# Fitting a minibinder around a tryptophan on a PLAT domain protein

A tryptophan sits in a helical stretch near the end of our target, a PLAT domain-containing protein from the mimosoid clade. Around it lie an arginine, several hydrophobic side chains and neighboring strands. We followed a 91-residue minibinder against this site as a script made swaps in it. Every structure and effect described here comes from a computer model's assessment, with nothing measured.

Target: MQQNQCQYLVRVQTGDRSSAGTDSKISLKLFNTLSGESLTVKNLEDWGIMAPGHNYFERGNLDVFSRSSPCIDVCAMTVTSDNTGYKPGWFLDFVEVTISGSISKKISFPVNRWLDSKSGLTVTVDLCSWRGILNPALFSV

Starting binder: QELTPETRARLVAALRRYFDRVREVSGDREFLDELESFIRRAERAESEEEFDREMLRVVRLLAENAMRNSRLRRVVRRLFRELARILEEQQ

The two are predicted to dock like this:
């Protein structure tokens, strides 16, 4: 029996504001709280598909990552910064995940906040339950 | 935490009121038909599990469409704030 494989395309928008970029290592967990299925990327740059030498997570960047992995009906994510490097703070606007294969969906995780030692190094956006979707951060403007 | 029948009725009533406002700012017939169907299913739900499932369909559909339409986004933000308030009042 073959595991269903899906293509994951992850787009990460760093904010266009002073000092928004980061040199920290960024990890990403994609999951479904109802099924219990998850996929963890310990260093998101391992999935990077930008040109060689590209500096990921710089101010204003829309960085793109891609990998084939077993199909998960993703509805939640956790982003973590390890707070390393010279410029460890990071302003993350959003993460968008496109899944292609036996599951076909596009889901956007608005974040719109700092990840740093002051604000917290981990952010979870849980869109698996309707109560979680009511979160005002989804519509910050 | 389990929703009371009164709270479920208040949530559905808010959805019904805001559906009229959603129609005022969206001309997407398929979206409106799906939304109305999901609201109706939530209203008819016989269990909390079924209610939660249909509510998820409603709020996901609204959130997804609000990303592409700024007038709809303002309506959806108000609705979501109202739904959250109703939930808080039961607690």

In the starting model, that tryptophan, W130, lay against binder helices 1, 3 and 4, while helix 4 also met the target's F139. Each mutant was built on the best design so far, called the template, and compared with it.

## Mutant 1: L56P

The binder's L56, in helix 3, rested against the target's S129 and W130. The predicted interaction between the target and the L56P variant suffered. The model could not place this mutant with confidence, leaving no new contacts to interpret. Proline lacks the backbone NH that a helix uses for hydrogen bonding, so it may have distorted helix 3 as well as removing leucine's bulk. L56 stayed.

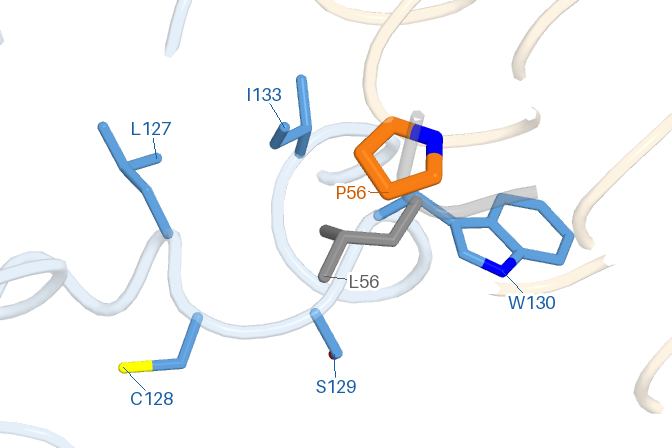
L56P near target S129 and W130, with the old side chain in gray, the new one in orange and target residues in blue. Dashes in these pictures mark polar contacts in a single prediction; the text follows the consensus of the predictions, so the two can differ.

## Mutant 2: V59T

One turn along helix 3, V59 touched the target's W130 and I133. Introducing V59T gave an improvement in predicted binding. Threonine, which has nearly valine's shape, kept both neighbors. Its hydroxyl showed no hydrogen bond to the target, so the contacts did not explain the gain. V59T entered the template.

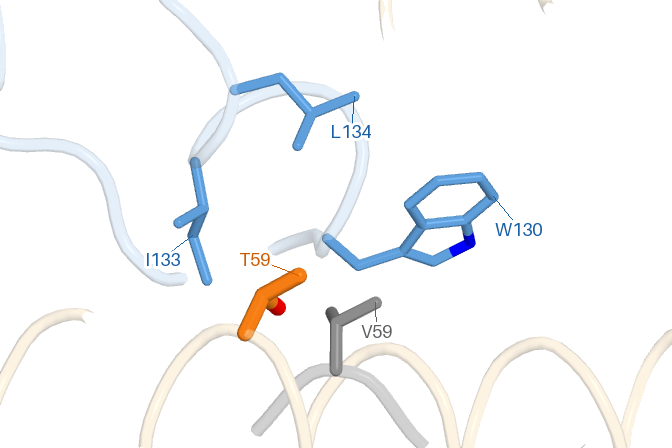
V59T beside target W130, I133 and L134.

## Mutant 3: V76T

In binder helix 4, V76 leaned on the target's F139. V76T was neutral for predicted binding. Threonine met the same ring, suggesting that a similar shape sufficed despite the added polarity. The template kept valine.

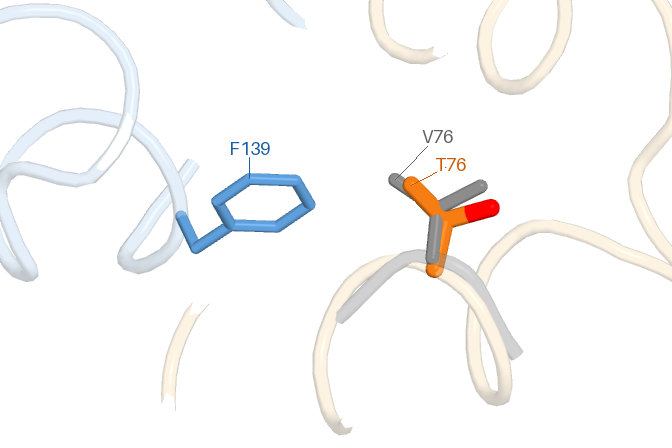
V76T beside target F139.

## Mutant 4: A84G

A84, also in helix 4, only grazed the target's L134. With A84G, the binder was predicted to hold the target about as firmly. Glycine grazed L134 too, so the missing methyl group had probably contributed little. The swap was not kept.

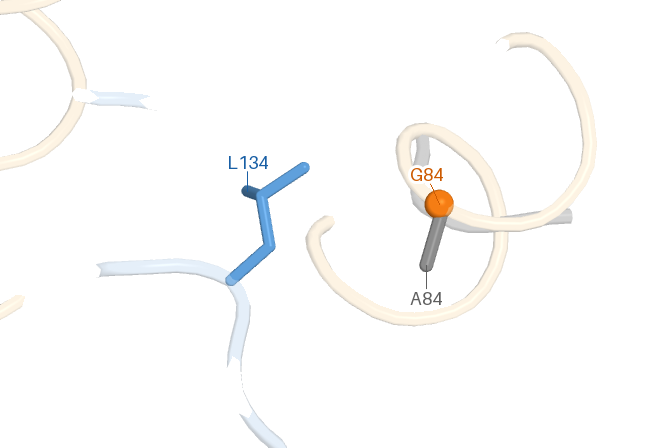
A84G near target L134.

## Mutant 5: E64A

The binder's E64, in helix 3, lay against S108 on a target strand. The modelled interaction between the target and the E64A variant benefited, although alanine hardly reached S108. A glutamate can be costly to hold at an interface without a charged partner, and removing it may have relieved that cost. E64A joined the template.

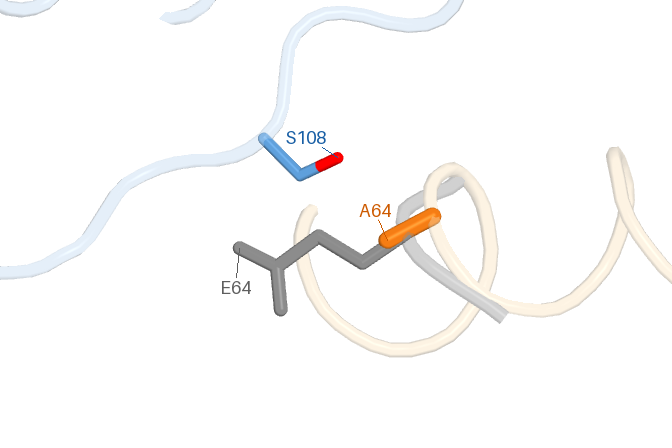
E64A near target S108.

## Mutant 6: Q1D

Q1, in the binder's opening loop, used its backbone to hydrogen-bond to the target's R131. Introducing Q1D produced no real shift in computed binding. Aspartate made the same bond and added no salt bridge, which fits a contact indifferent to the side chain. Q1 remained.

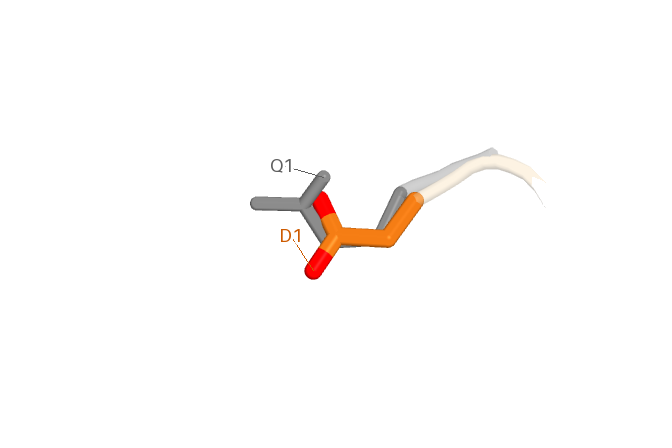
Q1D, with no target residue close enough to be drawn.

## Mutant 7: R60A

R60, in binder helix 3, lay against the target's L127 and hydrogen-bonded to its backbone, while sitting near the like charge of the target's K105. R60A was strongly unfavorable for predicted binding. Alanine gave up L127 and merely brushed the target's I133. Losing the hydrogen bond and packing apparently outweighed any relief from charge repulsion. The template kept R60.

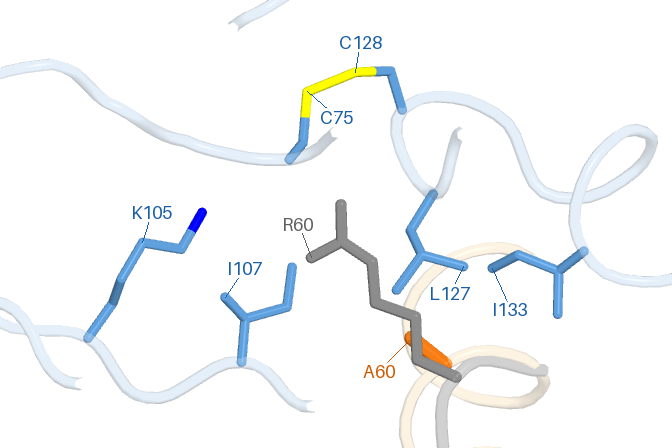
R60A among target K105, I107, L127 and I133.

## Mutant 8: M67V

Farther along helix 3, M67 touched the target's P110 and N112. With M67V, the binder was predicted to hold the target more firmly. Valine kept P110 and met the target's D93 in place of N112. The binder's R68 gained a salt bridge to D93, while its A66 lost touch with the target's F139. The compact side chain may have let this part of the helix settle better against the target. M67V was carried forward.

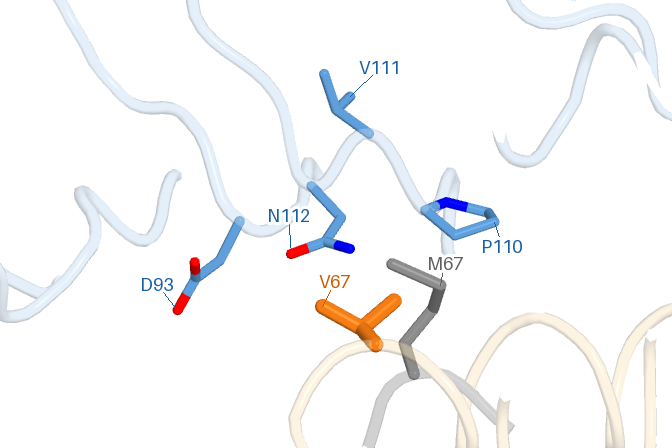
M67V near target D93, P110 and N112.

## Mutant 9: L56A

The binder's L56 still sat against the target's S129 and W130. The computed interaction between the target and the L56A variant suffered badly. Alanine made only glancing contact with W130. Since alanine suits helices well, the likely cause was lost packing, which the proline result would also fit. Leucine was retained.

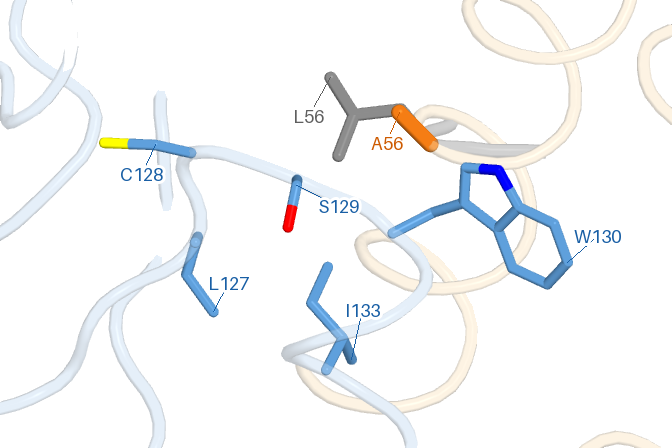
L56A near target S129 and W130.

## Mutant 10: L83M

L83, in binder helix 4, rested on the target's L134. Introducing L83M left predicted binding about where it was. Methionine kept L134 and also reached the target's W130, while the binder's R60 lost a contact with the target's I107. These changes may have offset each other, or both may have mattered little. The template was unchanged.

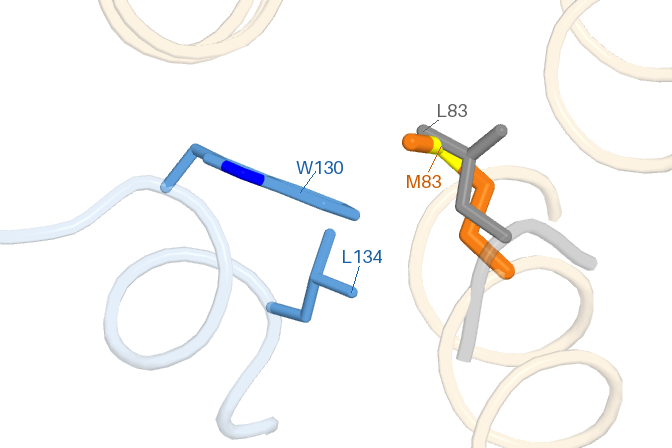
L83M beside target W130 and L134.

## Mutant 11: R68G

R68, in binder helix 3, formed a salt bridge with the target's D93. R68G was unfavorable for modelled binding. Glycine had no lasting contact with the target. The binder's R60 also slipped off the target's I107, and its R77 lost a hydrogen bond to the backbone of the target's F139. Both the missing charge and a more flexible helix could have contributed. The swap was dropped.

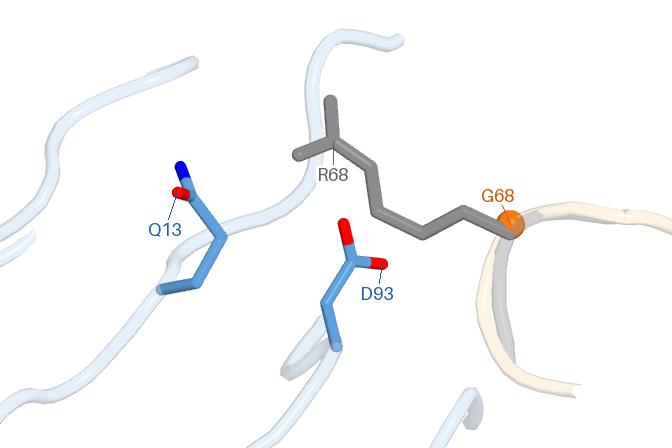
R68G near target Q13 and D93.

## Mutant 12: M55Q, R60Y and L87W

In binder helix 3, M55 touched the target's W130, and R60 lay along its I107 and L127, bonding to the L127 backbone. In helix 4, L87 met the target's W130 and R131. With M55Q, R60Y and L87W, the binder was predicted to hold the target far less firmly.

Q55 still touched W130, but W87 kept only R131. Y60 stayed against L127 but hydrogen-bonded to the backbone of the target's S108 instead. Elsewhere in the binder, T59 lost W130, and Q1 and L3 lost R131, though D52 gained a salt bridge to R131 and L56 reached I133. The lost L127 bond and thinner packing around W130 are plausible causes, but no single swap could be blamed. None was kept.

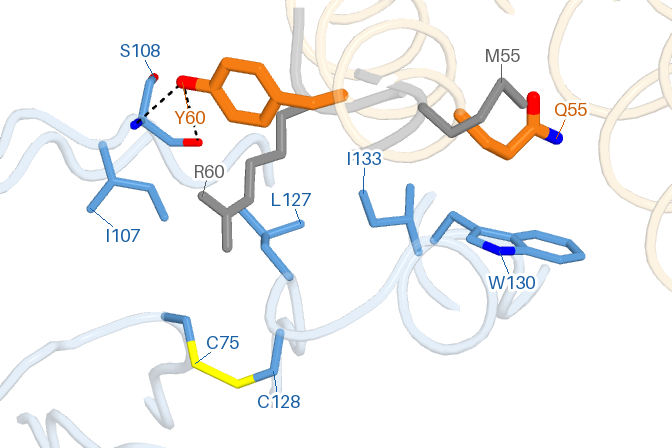
R60Y and M55Q with target I107, S108, L127 and W130.

## Mutant 13: R60Q, A63V and R77T

The binder's R60 was bonded to the target's L127 backbone, close to K105. A63, a turn along helix 3, only skimmed the target's P110, L138 and F139, while R77 in helix 4 touched F139 and bonded to its backbone. The predicted interaction between the target and the R60Q, A63V and R77T variant benefited.

Q60 preserved the L127 bond and the I107 contact without putting a positive charge near K105. V63 settled against P110 and F139, whereas T77 scarcely reached F139. The binder's L56, A66 and V67 gained contacts with the target's C128, F139 and S108, respectively. Its V67 and R68 left D93, and R68 now paired with the target's E96. Reduced repulsion and fuller packing may both have helped, though the swaps were not tested separately. All three entered the template.

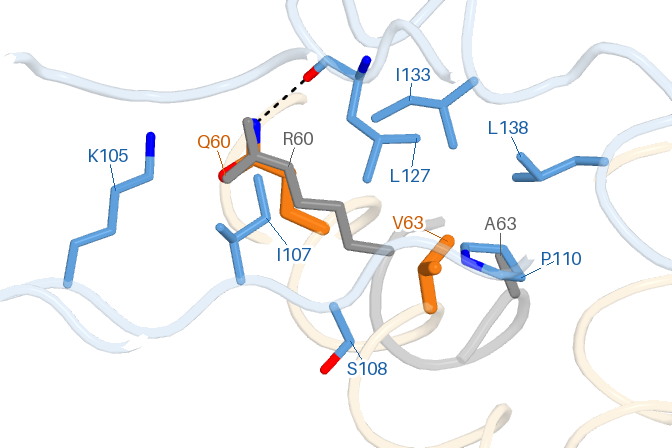
R60Q and A63V with target K105, I107, P110 and L127.

## Mutant 14: V63I

The binder's new V63 sat against the target's P110 and F139. Introducing V63I brought no appreciable shift in predicted binding. Isoleucine kept both contacts and added the target's I133, suggesting that there was room for another carbon but little need for it. Valine stayed.

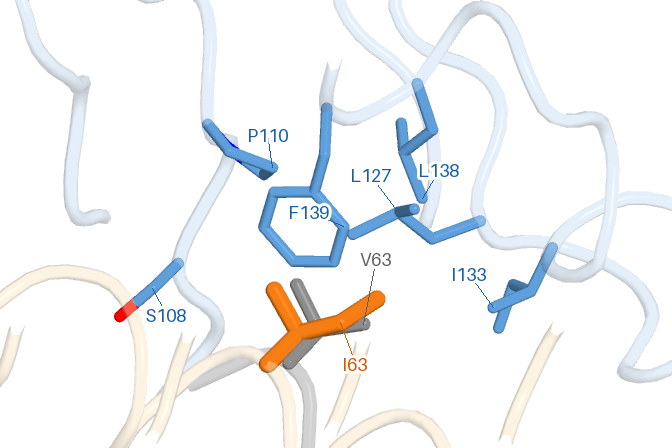
V63I among target P110, I133 and F139.

## Mutant 15: D52P, V63W and R68K

Along binder helix 3, D52 touched and hydrogen-bonded to the target's W130, V63 met its P110 and F139, and R68 lay on its F94 while pairing with E96. Together, D52P, V63W and R68K were strongly unfavorable for computed binding.

P52 lost the hydrogen bond and hardly touched W130, W63 added the target's L138, and K68 found no steady partner. The binder's L3 and E48 also let go of R131, and its A66 left F139. Proline may have disturbed the helix, or the bulky tryptophan may have displaced it, but their effects could not be separated. The template stood.

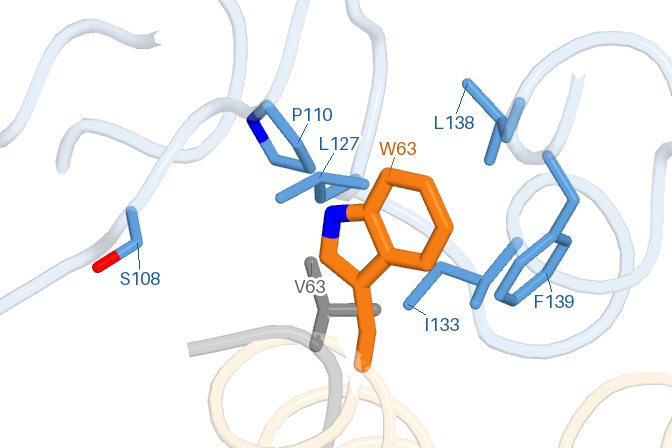
V63W among target P110, L138 and F139.

## Mutant 16: Q60I

The binder's Q60 rested on the target's I107 and hydrogen-bonded to the L127 backbone. With Q60I, the binder was expected to hold the target far less firmly. Isoleucine only brushed the target's L127 and I133, and the binder's L56 lost contact with C128. Like alanine, isoleucine has no side-chain hydrogen-bond donor, which again pointed to the L127 bond as the important feature. Q60 was retained.

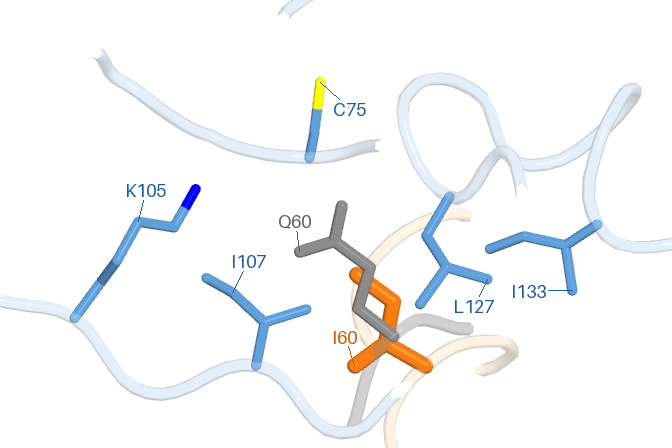
Q60I near target I107, L127 and I133.

## Mutant 17: R68K

The binder's R68 lay across the target's F94 and formed a salt bridge with E96. The modelled interaction between the target and the R68K variant was essentially unaffected. Lysine lost F94 but kept the salt bridge, so the positive charge probably mattered more than arginine's shape. This also made R68K alone an unlikely cause of the decline in mutant 15. The template kept arginine.

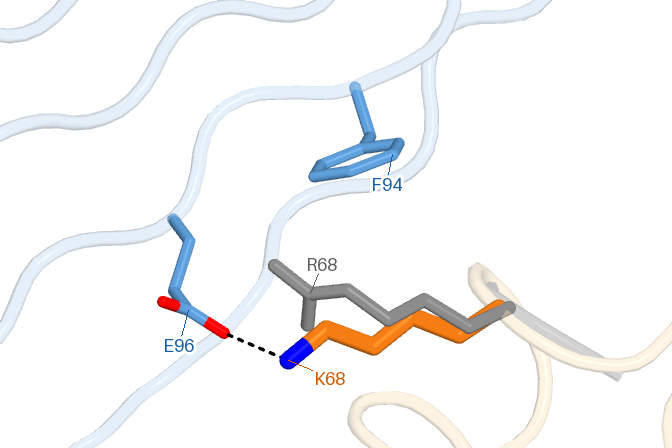
R68K beside target F94 and E96.

## What this target wants from a binder

The best design was mutant 13, which carried V59T, R60Q, A63V, E64A, M67V and R77T. Its predicted binding was far better than the starting binder's, and its interface was modelled with confidence.

Final binder: QELTPETRARLVAALRRYFDRVREVSGDREFLDELESFIRRAERAESEEEFDREMLRVTQLLVANAVRNSRLRRVVTRLFRELARILEEQQ

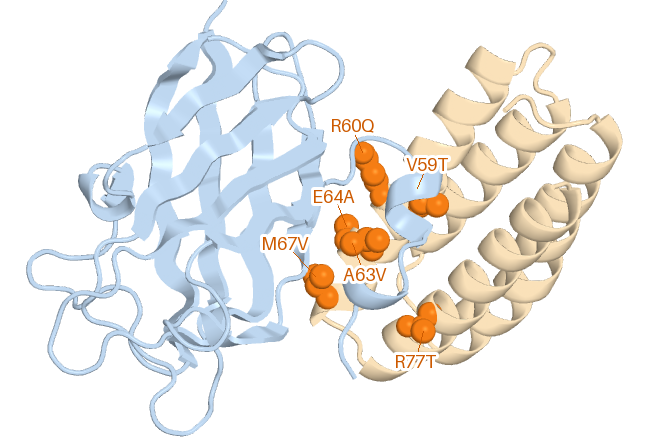
The final complex, with the target in pale blue, the binder in pale orange and the side chains that differ from the start as orange spheres.

The predictions favor close packing around the target's W130. Leucine at binder position 56 had the clearest support, and threonine did better than valine at 59. The binder's L11, D52, M55 and L87 completed the tryptophan's surroundings, and its E48 paired with the target's R131, though none of these was tested alone.

At binder position 60, the predictions favor a side chain that can donate a hydrogen bond to the target's L127 backbone. Arginine and glutamine both did so, and glutamine avoided a like charge beside the target's K105. Farther along helix 3, they favor compact side chains: valine or isoleucine at 63 against the target's P110 and F139, alanine at 64 and valine at 67. At 68, either arginine or lysine supplied a positive charge for the target's E96.

Binder helix 4 covered the target's I133, L134 and F139 with mostly hydrophobic side chains, and it tolerated modest swaps at 76, 83 and 84 without gaining from them. Helix 3 was less forgiving in the swaps tried. There the predictions argue against alanine or proline at 56, glycine at 68, and any side chain at 60 that gives up the bond to the target's L127.